Side-chain swaps in a minibinder for a Paenibacillus protein

The target is a leucine-rich repeat domain-containing protein from Paenibacillus.

Target sequence: MSHRLDAMYNNHIKEIPDQLFLHDELEVLNYAGNEIEQLSENIGRLVHLRMLDLGHNRLKVLPESIGGLQGLDSFLYLSNWPSCQSIWAL

Starting binder: MRWLRRLAENRLRRIPDDEVELIVISREGVLLDDTVSKSEALRVIDEIIEDLERLMDQGNPVGVALFLGEGKPIPPEYNYYIQIRPRRQ

In silico complex, binder last:
């Protein structure tokens, strides 16, 4: 049974595994509060996404395929949070 | 930030009316809550993109929250909250 939600927020994930992008039935993807530096163009394969939270990661840019996610009802993005500030705090 | 404009265009295509409700909230409060044409909505989005790109060019982190459900507070680290929905009756 395919699941429609993948929530892995507040972990130390550095990249979303490629196998996740095979689950095109996903509707909710929440990887907020991780250490992700790059997002694969394959995010555009998740055509059923309604909610995408990538806030508080280390993303400087987003792939243009994000713009192809026609069903999004909710999207959160915050660049370079908080890794840049943590590095300088010491 | 062409993806932001494309997401806005996608949202507008889901709304059949020629006009939409556009809500823009910043750290300083509600900047816009009005019924506007789809072309006006995209023009506002383009202005927001220009501001975000200016902030990024200055080395600042930027944050945007799009199309959120009603009633949620916007965390202070986000520059903009943008909602595009069918016009109010």
């Amino acid at each position: 049974m395919s699941h429609r939600l993948d929530a892995m927020y507040n972990n130390h994930i550095k990249e979303i595994p490629d196998q996740l992008f095979l689950h095109d039935e996903l509707e909710v993807l929440n990887y907020a509060g991780n250490e992700i530096e790059q997002l694969s163009e394959n995010i555009g394969r998740l055509v059923h996404l309604r909610m995408l939270d990538l806030g508080h990661n280390r993303l400087k840019v987003l792939p243009e395929s994000i713009g192809g996610l026609q069903g999004l009802d909710s999207f959160l993005y915050l660049s370079n949070w908080p890794s840049c500030q943590s590095i300088w705090a010491l | 930030m062409r993806w932001l404009r494309r997401l806005a265009e996608n949202r507008l295509r889901r709304i059949p009316d020629d006009e939409v409700e556009l809500i823009v909230i910043s750290r300083e409060g509600v900047l816009l809550d009005d019924t506007v044409s789809k072309s006006e909505a995209l023009r506002v989005i383009d202005e927001i993109i220009e501001d975000l790109e200016r902030l990024m060019d200055q080395g600042n982190p930027v944050g945007v929250a799009l199309f959120l459900g009603e009633g949620k507070p916007i965390p202070p680290e986000y520059n903009y909250y943008i909602q595009i929905r069918p016009r109010r009756q």

Every structure and every effect on binding described here is a computed prediction, not a measurement.

The first mutant carries R2->M in the binder's first helix, and its predicted grip on the target neither tightens nor loosens appreciably. Arginine and methionine both merely graze target E64, so the charge seems to contribute little. The starting design remains the current lead.

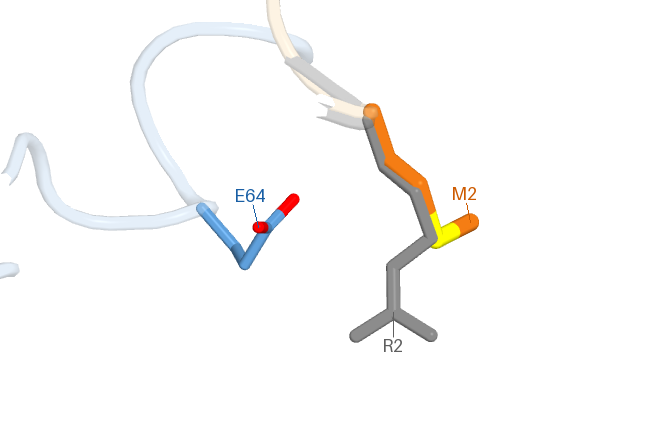
R2->M beside target E64, with the old side chain gray, the new one orange and the target blue. Here and below, any dashes link polar atoms that lie close in one sampled model; the text goes by what most predictions agree on, which may be fewer bonds.

With A65->W and F67->Y, both in the binder's third strand, the interface is predicted to bind worse. W65 keeps alanine's contact with target L76 and adds a hydrogen bond to target S74, but Y67 only brushes target D73, where F67 rested. Binder L7 also loses target F75, and binder R11 its salt bridge to D73. The larger side chains may shift the fit, though neither can be blamed alone.

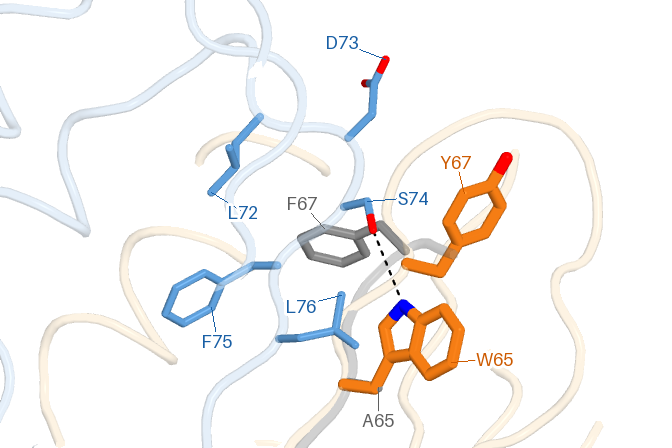
A65->W and F67->Y with target residues L72 through L76.

As a result of L68->F, in the same strand, predicted affinity increases. Leucine lay against target S74 and L76, whereas phenylalanine lies against target D73 and pairs with it backbone to backbone. Binder F67 takes over S74 and L76. Although binder L7 and L66 lose packing against target F75, the longer strand pairing plausibly outweighs this. The mutant becomes the current lead.

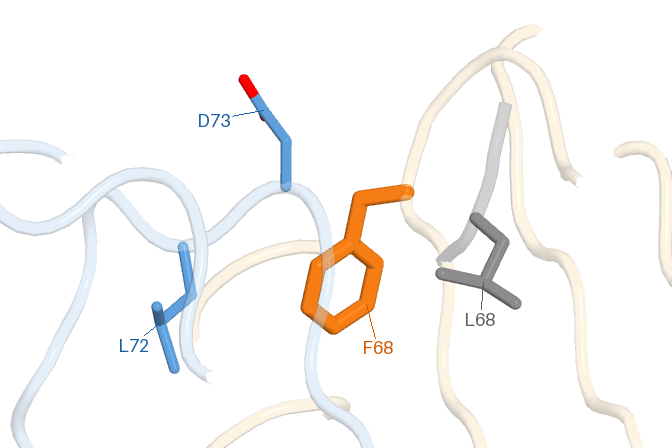
L68->F near target L72 and D73, with the old binder laid onto the new pose.

For F67->V, the computed binding verdict is strongly unfavorable. The phenyl ring spans target S74 and L76, while valine reaches only S74. Uncovering the hydrophobic L76 is a likely cost, and contacts gained elsewhere do not make up for it.

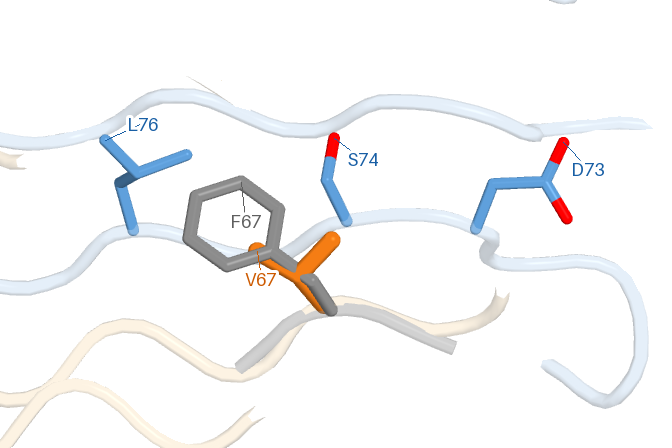
F67->V with target D73, S74 and L76.

With M56->R, in the binder's second helix, the modelled grip tightens. Either side chain only skims target K60, so the contacts do not explain the gain. R56 joins F68 in the current lead.

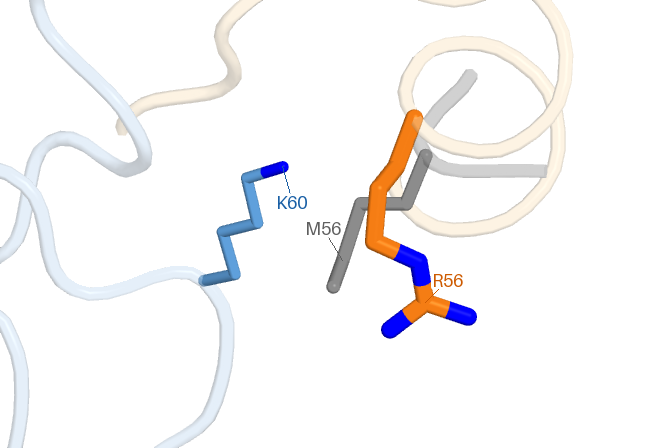
M56->R beside target K60.

When R2->M is made on this new lead, the interface is expected to bind much as before. Position 2 stays at the fringe of target E64, and a new contact between binder W3 and that glutamate makes no evident difference.

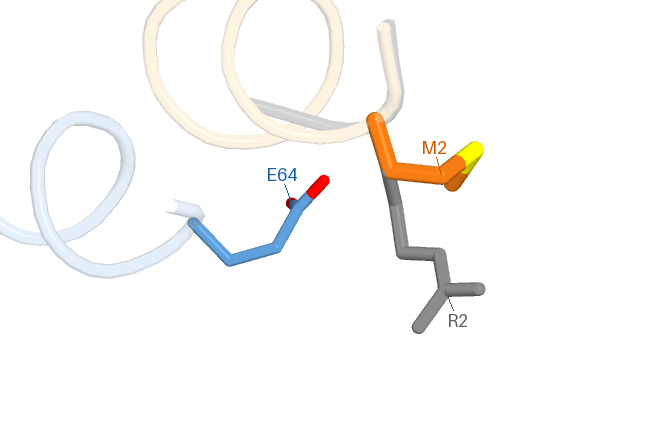
R2->M beside target E64.

After the paired swaps V62->Y and F67->N, computed affinity decreases. In the loop before the third strand, Y62 keeps valine's backbone bonds to target S79 and adds hydrogen bonds to target Y77 and the backbone of target K60. The small, polar N67, however, lets go of target S74 and L76. That loss is the likelier cause given the valine result, but the swaps are not tested separately.

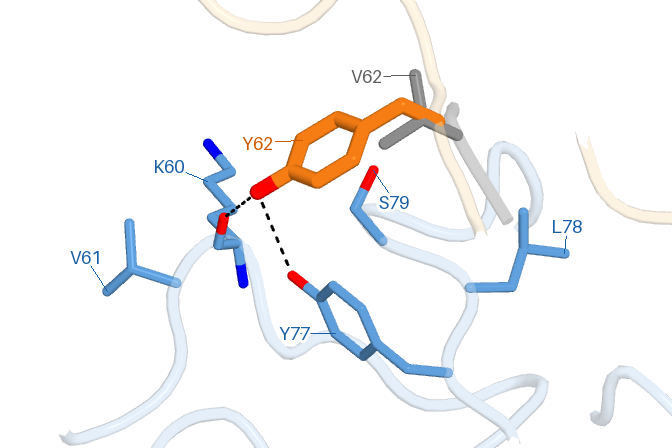
V62->Y with target K60, Y77 and S79.

Looking at T35->V, in the binder's second strand, the predicted verdict is neutral. Neither residue makes lasting contact with the target, and the swap is not kept.

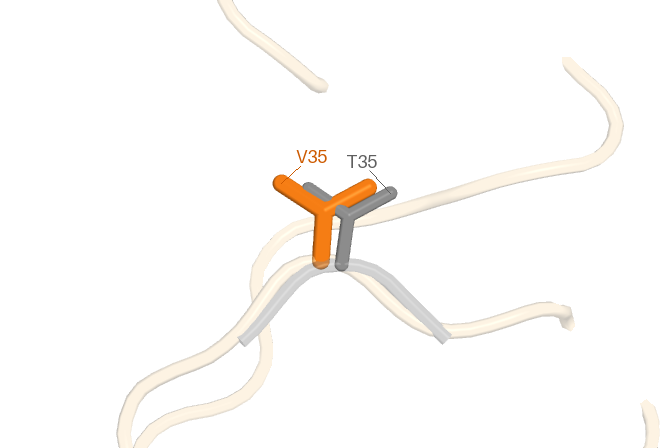
T35->V, with no target residue close enough to draw.

In the mutant combining M1->R and L7->Y, the predicted grip loosens sharply. In the current lead, M1 touches target Y77, and L7, on the first helix, nestles among target I66, G67, L69, L72 and F75. The mutant cannot be placed reliably on the target, so its contacts are unknown. Tyrosine may be too long and polar for that hydrophobic site, though R1 could contribute.

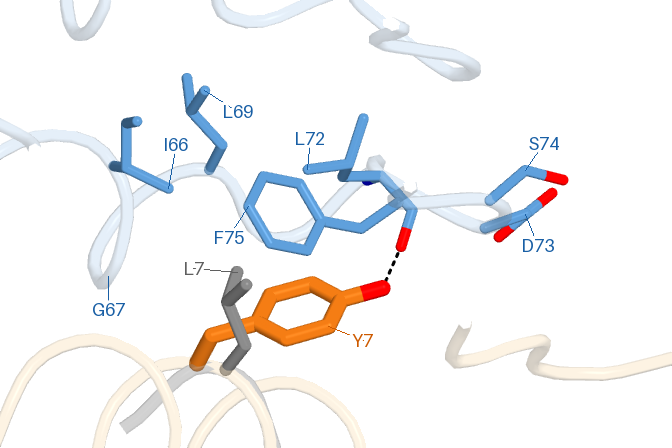
L7->Y with target I66, G67, L69, L72 and F75.

For the L66->V mutant, the modelled interface binds worse. Both residues make the same backbone hydrogen bond from the third strand to target F75, and no contact is lost, which leaves the decline unexplained.

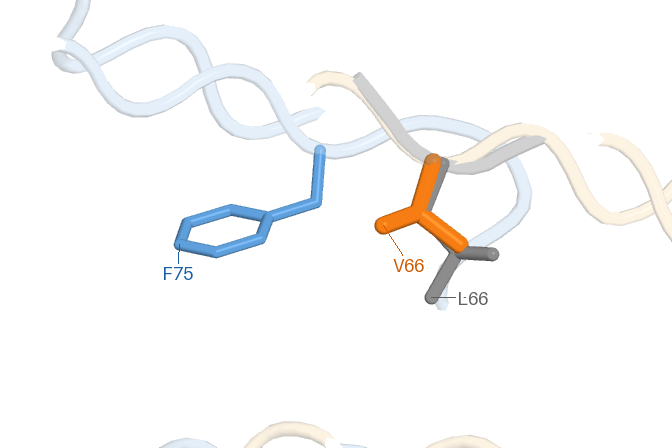
L66->V beside target F75.

Following R88->P, predicted affinity holds. The position lies in a loop at the binder's C-terminal end, where neither residue engages the target steadily. The current lead is unchanged.

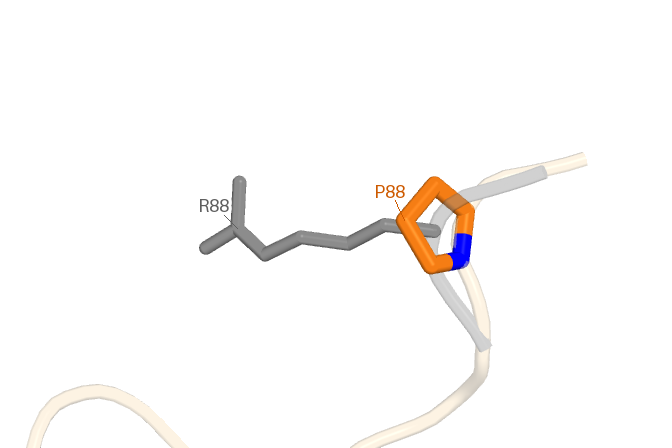
R88->P, with no target residue near enough to show.

For F67->E, the expected effect on binding is unfavorable. Glutamate hydrogen-bonds to target S74 but gives up the ring's contact with target L76, while the salt bridge to target D73 passes from binder R11 to R14. As with valine and asparagine, failure to cover L76 is a reasonable explanation.

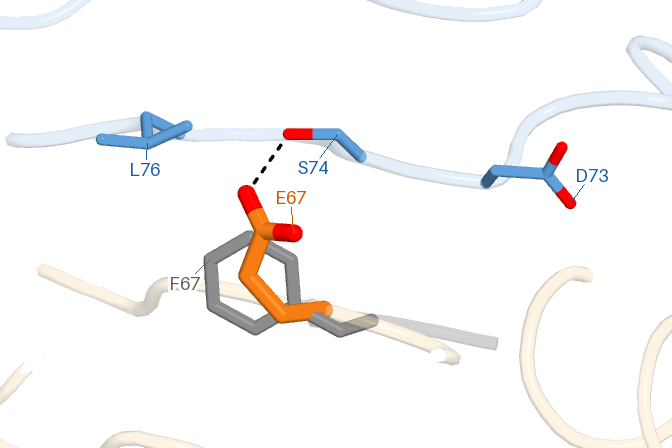
F67->E with target D73, S74 and L76.

With R11->M in the first helix and N60->R in a loop, the computed grip tightens. R11 formed a salt bridge with target D73 and a hydrogen bond to the backbone of target L72. M11 simply rests against D73, while binder R14 takes up both polar roles and binder N10 gains a bond to the backbone of target L69. Position 60 only grazes target S79 before and after. The helix may seat better with a single arginine serving D73, but the credit cannot be divided. Both swaps enter the current lead.

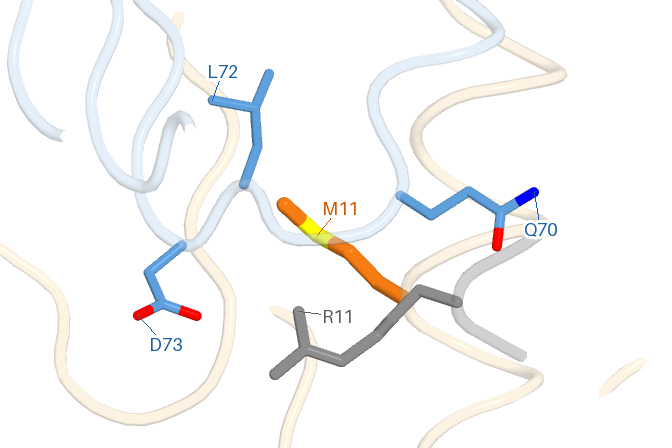
R11->M with target Q70, L72 and D73.

For the A65->S mutant, the interface is predicted to bind worse. Serine still touches target L76, but binder N10 loses its bond to target L69, and binder P75 leaves target H56. A hydroxyl is costly to strip of water, so it probably suits a leucine neighbor less well than alanine's methyl does.

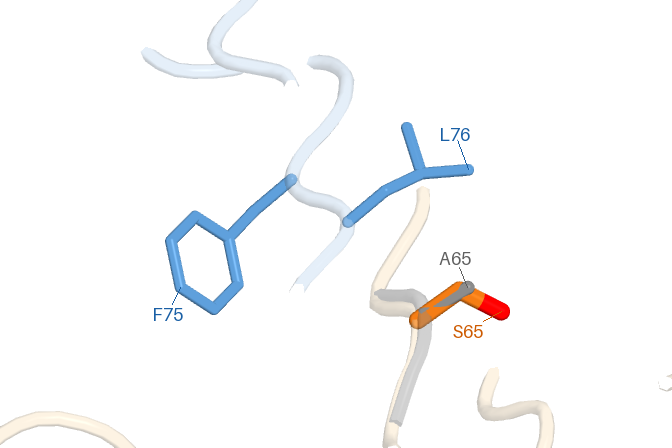
A65->S with target F75 and L76.

With R2->Y, modelled affinity holds about level, and the swap is left behind. Tyrosine, like arginine and methionine, makes only glancing contact with target E64.

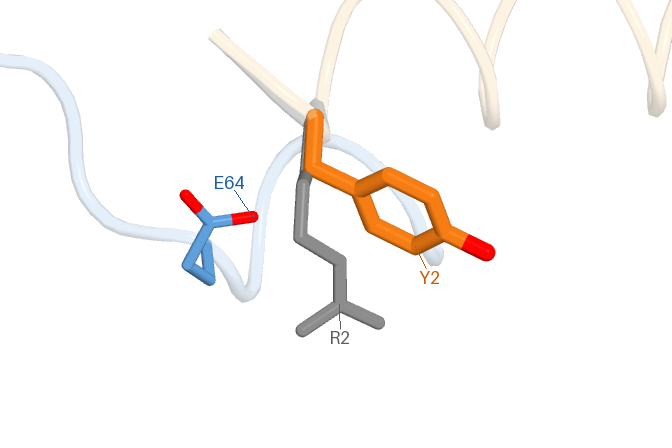
R2->Y beside target E64.

Looking at R14->F, the computed verdict is unfavorable. Arginine supplies a salt bridge to target D73 and a hydrogen bond to the backbone of target L72. Phenylalanine can make neither and only brushes target Q70, and binder N10 loses its bond to target L69 as well. This edge of the site appears to need a positively charged hydrogen-bond donor.

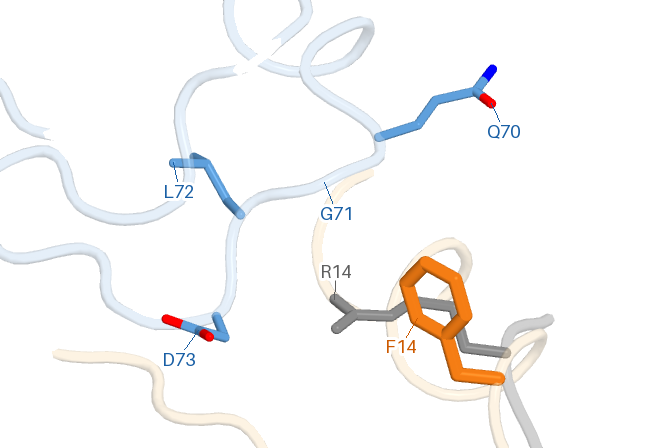
R14->F with target Q70, G71, L72 and D73.

When L66->W is paired with E77->L, the predicted grip loosens greatly. W66 keeps the backbone bond to target F75 and adds packing against it. Binder L77, in a loop, settles against target L78, which the glutamate hardly reached. Meanwhile binder N10 loses target L69 and binder M11 loses target D73. The bulky tryptophan may displace the first helix, although either swap could be responsible.

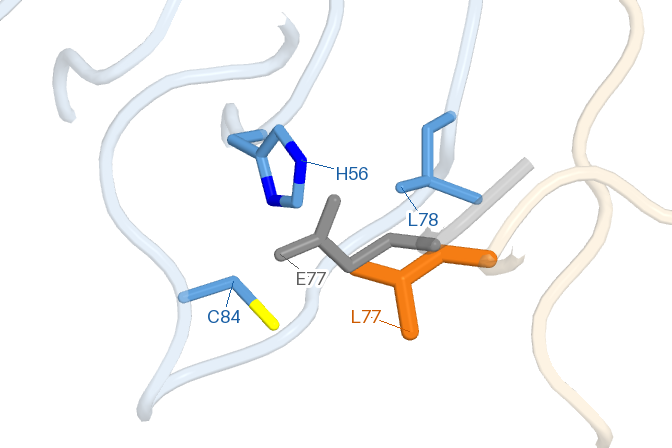
E77->L with target H56, L78 and C84.

For the mutant with W3->H and P61->Q, the computed interface binds far worse. On the first helix, W3 spreads across target L62, I66, F75 and Y77. Histidine retains only L62 of that group, otherwise touching target P63 and E64. Q61, in a loop, gains contact with target L78 and a bond to the backbone of target S79, which proline merely skimmed. The lost hydrophobic cover probably dominates, though removing proline may also loosen the loop.

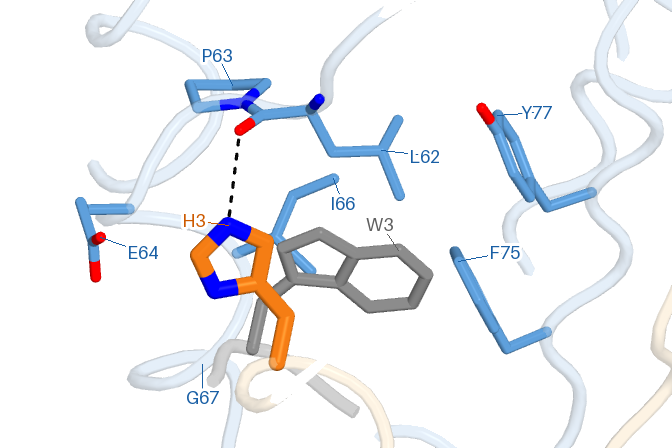
W3->H with target L62, P63, E64, I66, F75 and Y77.

As a result of L7->Y and Y78->W, predicted affinity falls steeply. In the current lead, L7 sits among target I66, G67, L72 and F75, and the loop residue Y78 lies across target L76, Y77 and L78. No dependable bound arrangement emerges for the mutant. Both mutants containing Y7 behave this way, which casts suspicion on it without isolating it.

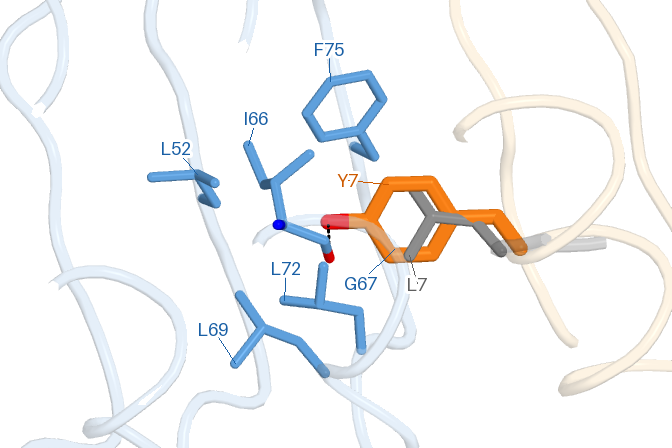
L7->Y with target I66, G67, L69, L72 and F75.

The best design overall carries R11->M, M56->R, N60->R and L68->F. Its interface is confidently modelled, and it is predicted to bind far better than the starting design.

Final binder: MRWLRRLAENMLRRIPDDEVELIVISREGVLLDDTVSKSEALRVIDEIIEDLERLRDQGRPVGVALFFGEGKPIPPEYNYYIQIRPRRQ

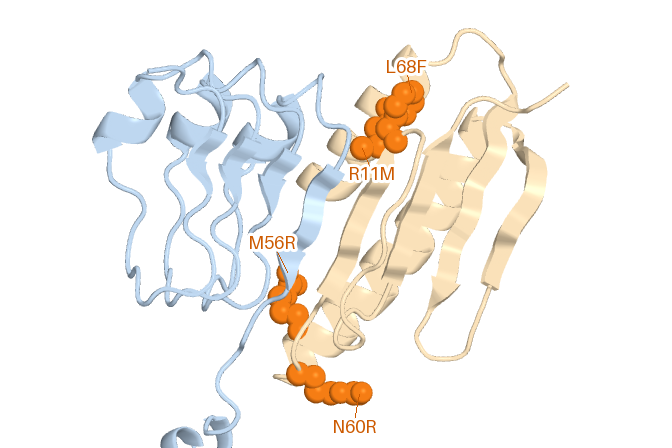
The final complex, with the target pale blue, the binder pale orange and the side chains that differ from the start as orange spheres.

Against this target, the predictions favor a binder that pairs a strand with the target's backbone and lays a helix alongside. Binder V62, V64, L66 and F68 make the backbone bonds, to target S79, Y77, F75 and D73 respectively. Side chains matter here too: phenylalanine is preferred to leucine at 68, and leucine to valine at 66. Target L76 appears to want nonpolar cover, supplied by a small alanine at binder position 65, phenylalanine at 67 and the ring of Y78.

On the helix, the favored residues are a broad aromatic at 3 and leucine at 7, covering the hydrophobic patch around target I66 and F75. Further along, binder N10 bonds to the target's backbone and R14 pairs with target D73, beside an uncharged M11. That methionine is favored together with R60, and arginine is favored at 56 for no visible reason. Binder positions 2, 35 and 88 are indifferent to the swaps tried.

The predictions discourage small or polar residues at binder position 67, serine at 65 and phenylalanine in place of R14. On the evidence of paired swaps only, they also discourage histidine at 3, tyrosine at 7 and tryptophan at 65 or 66. Several mutants gain contacts and still fare worse, so a new contact is best judged by what the helix and strand give up for it.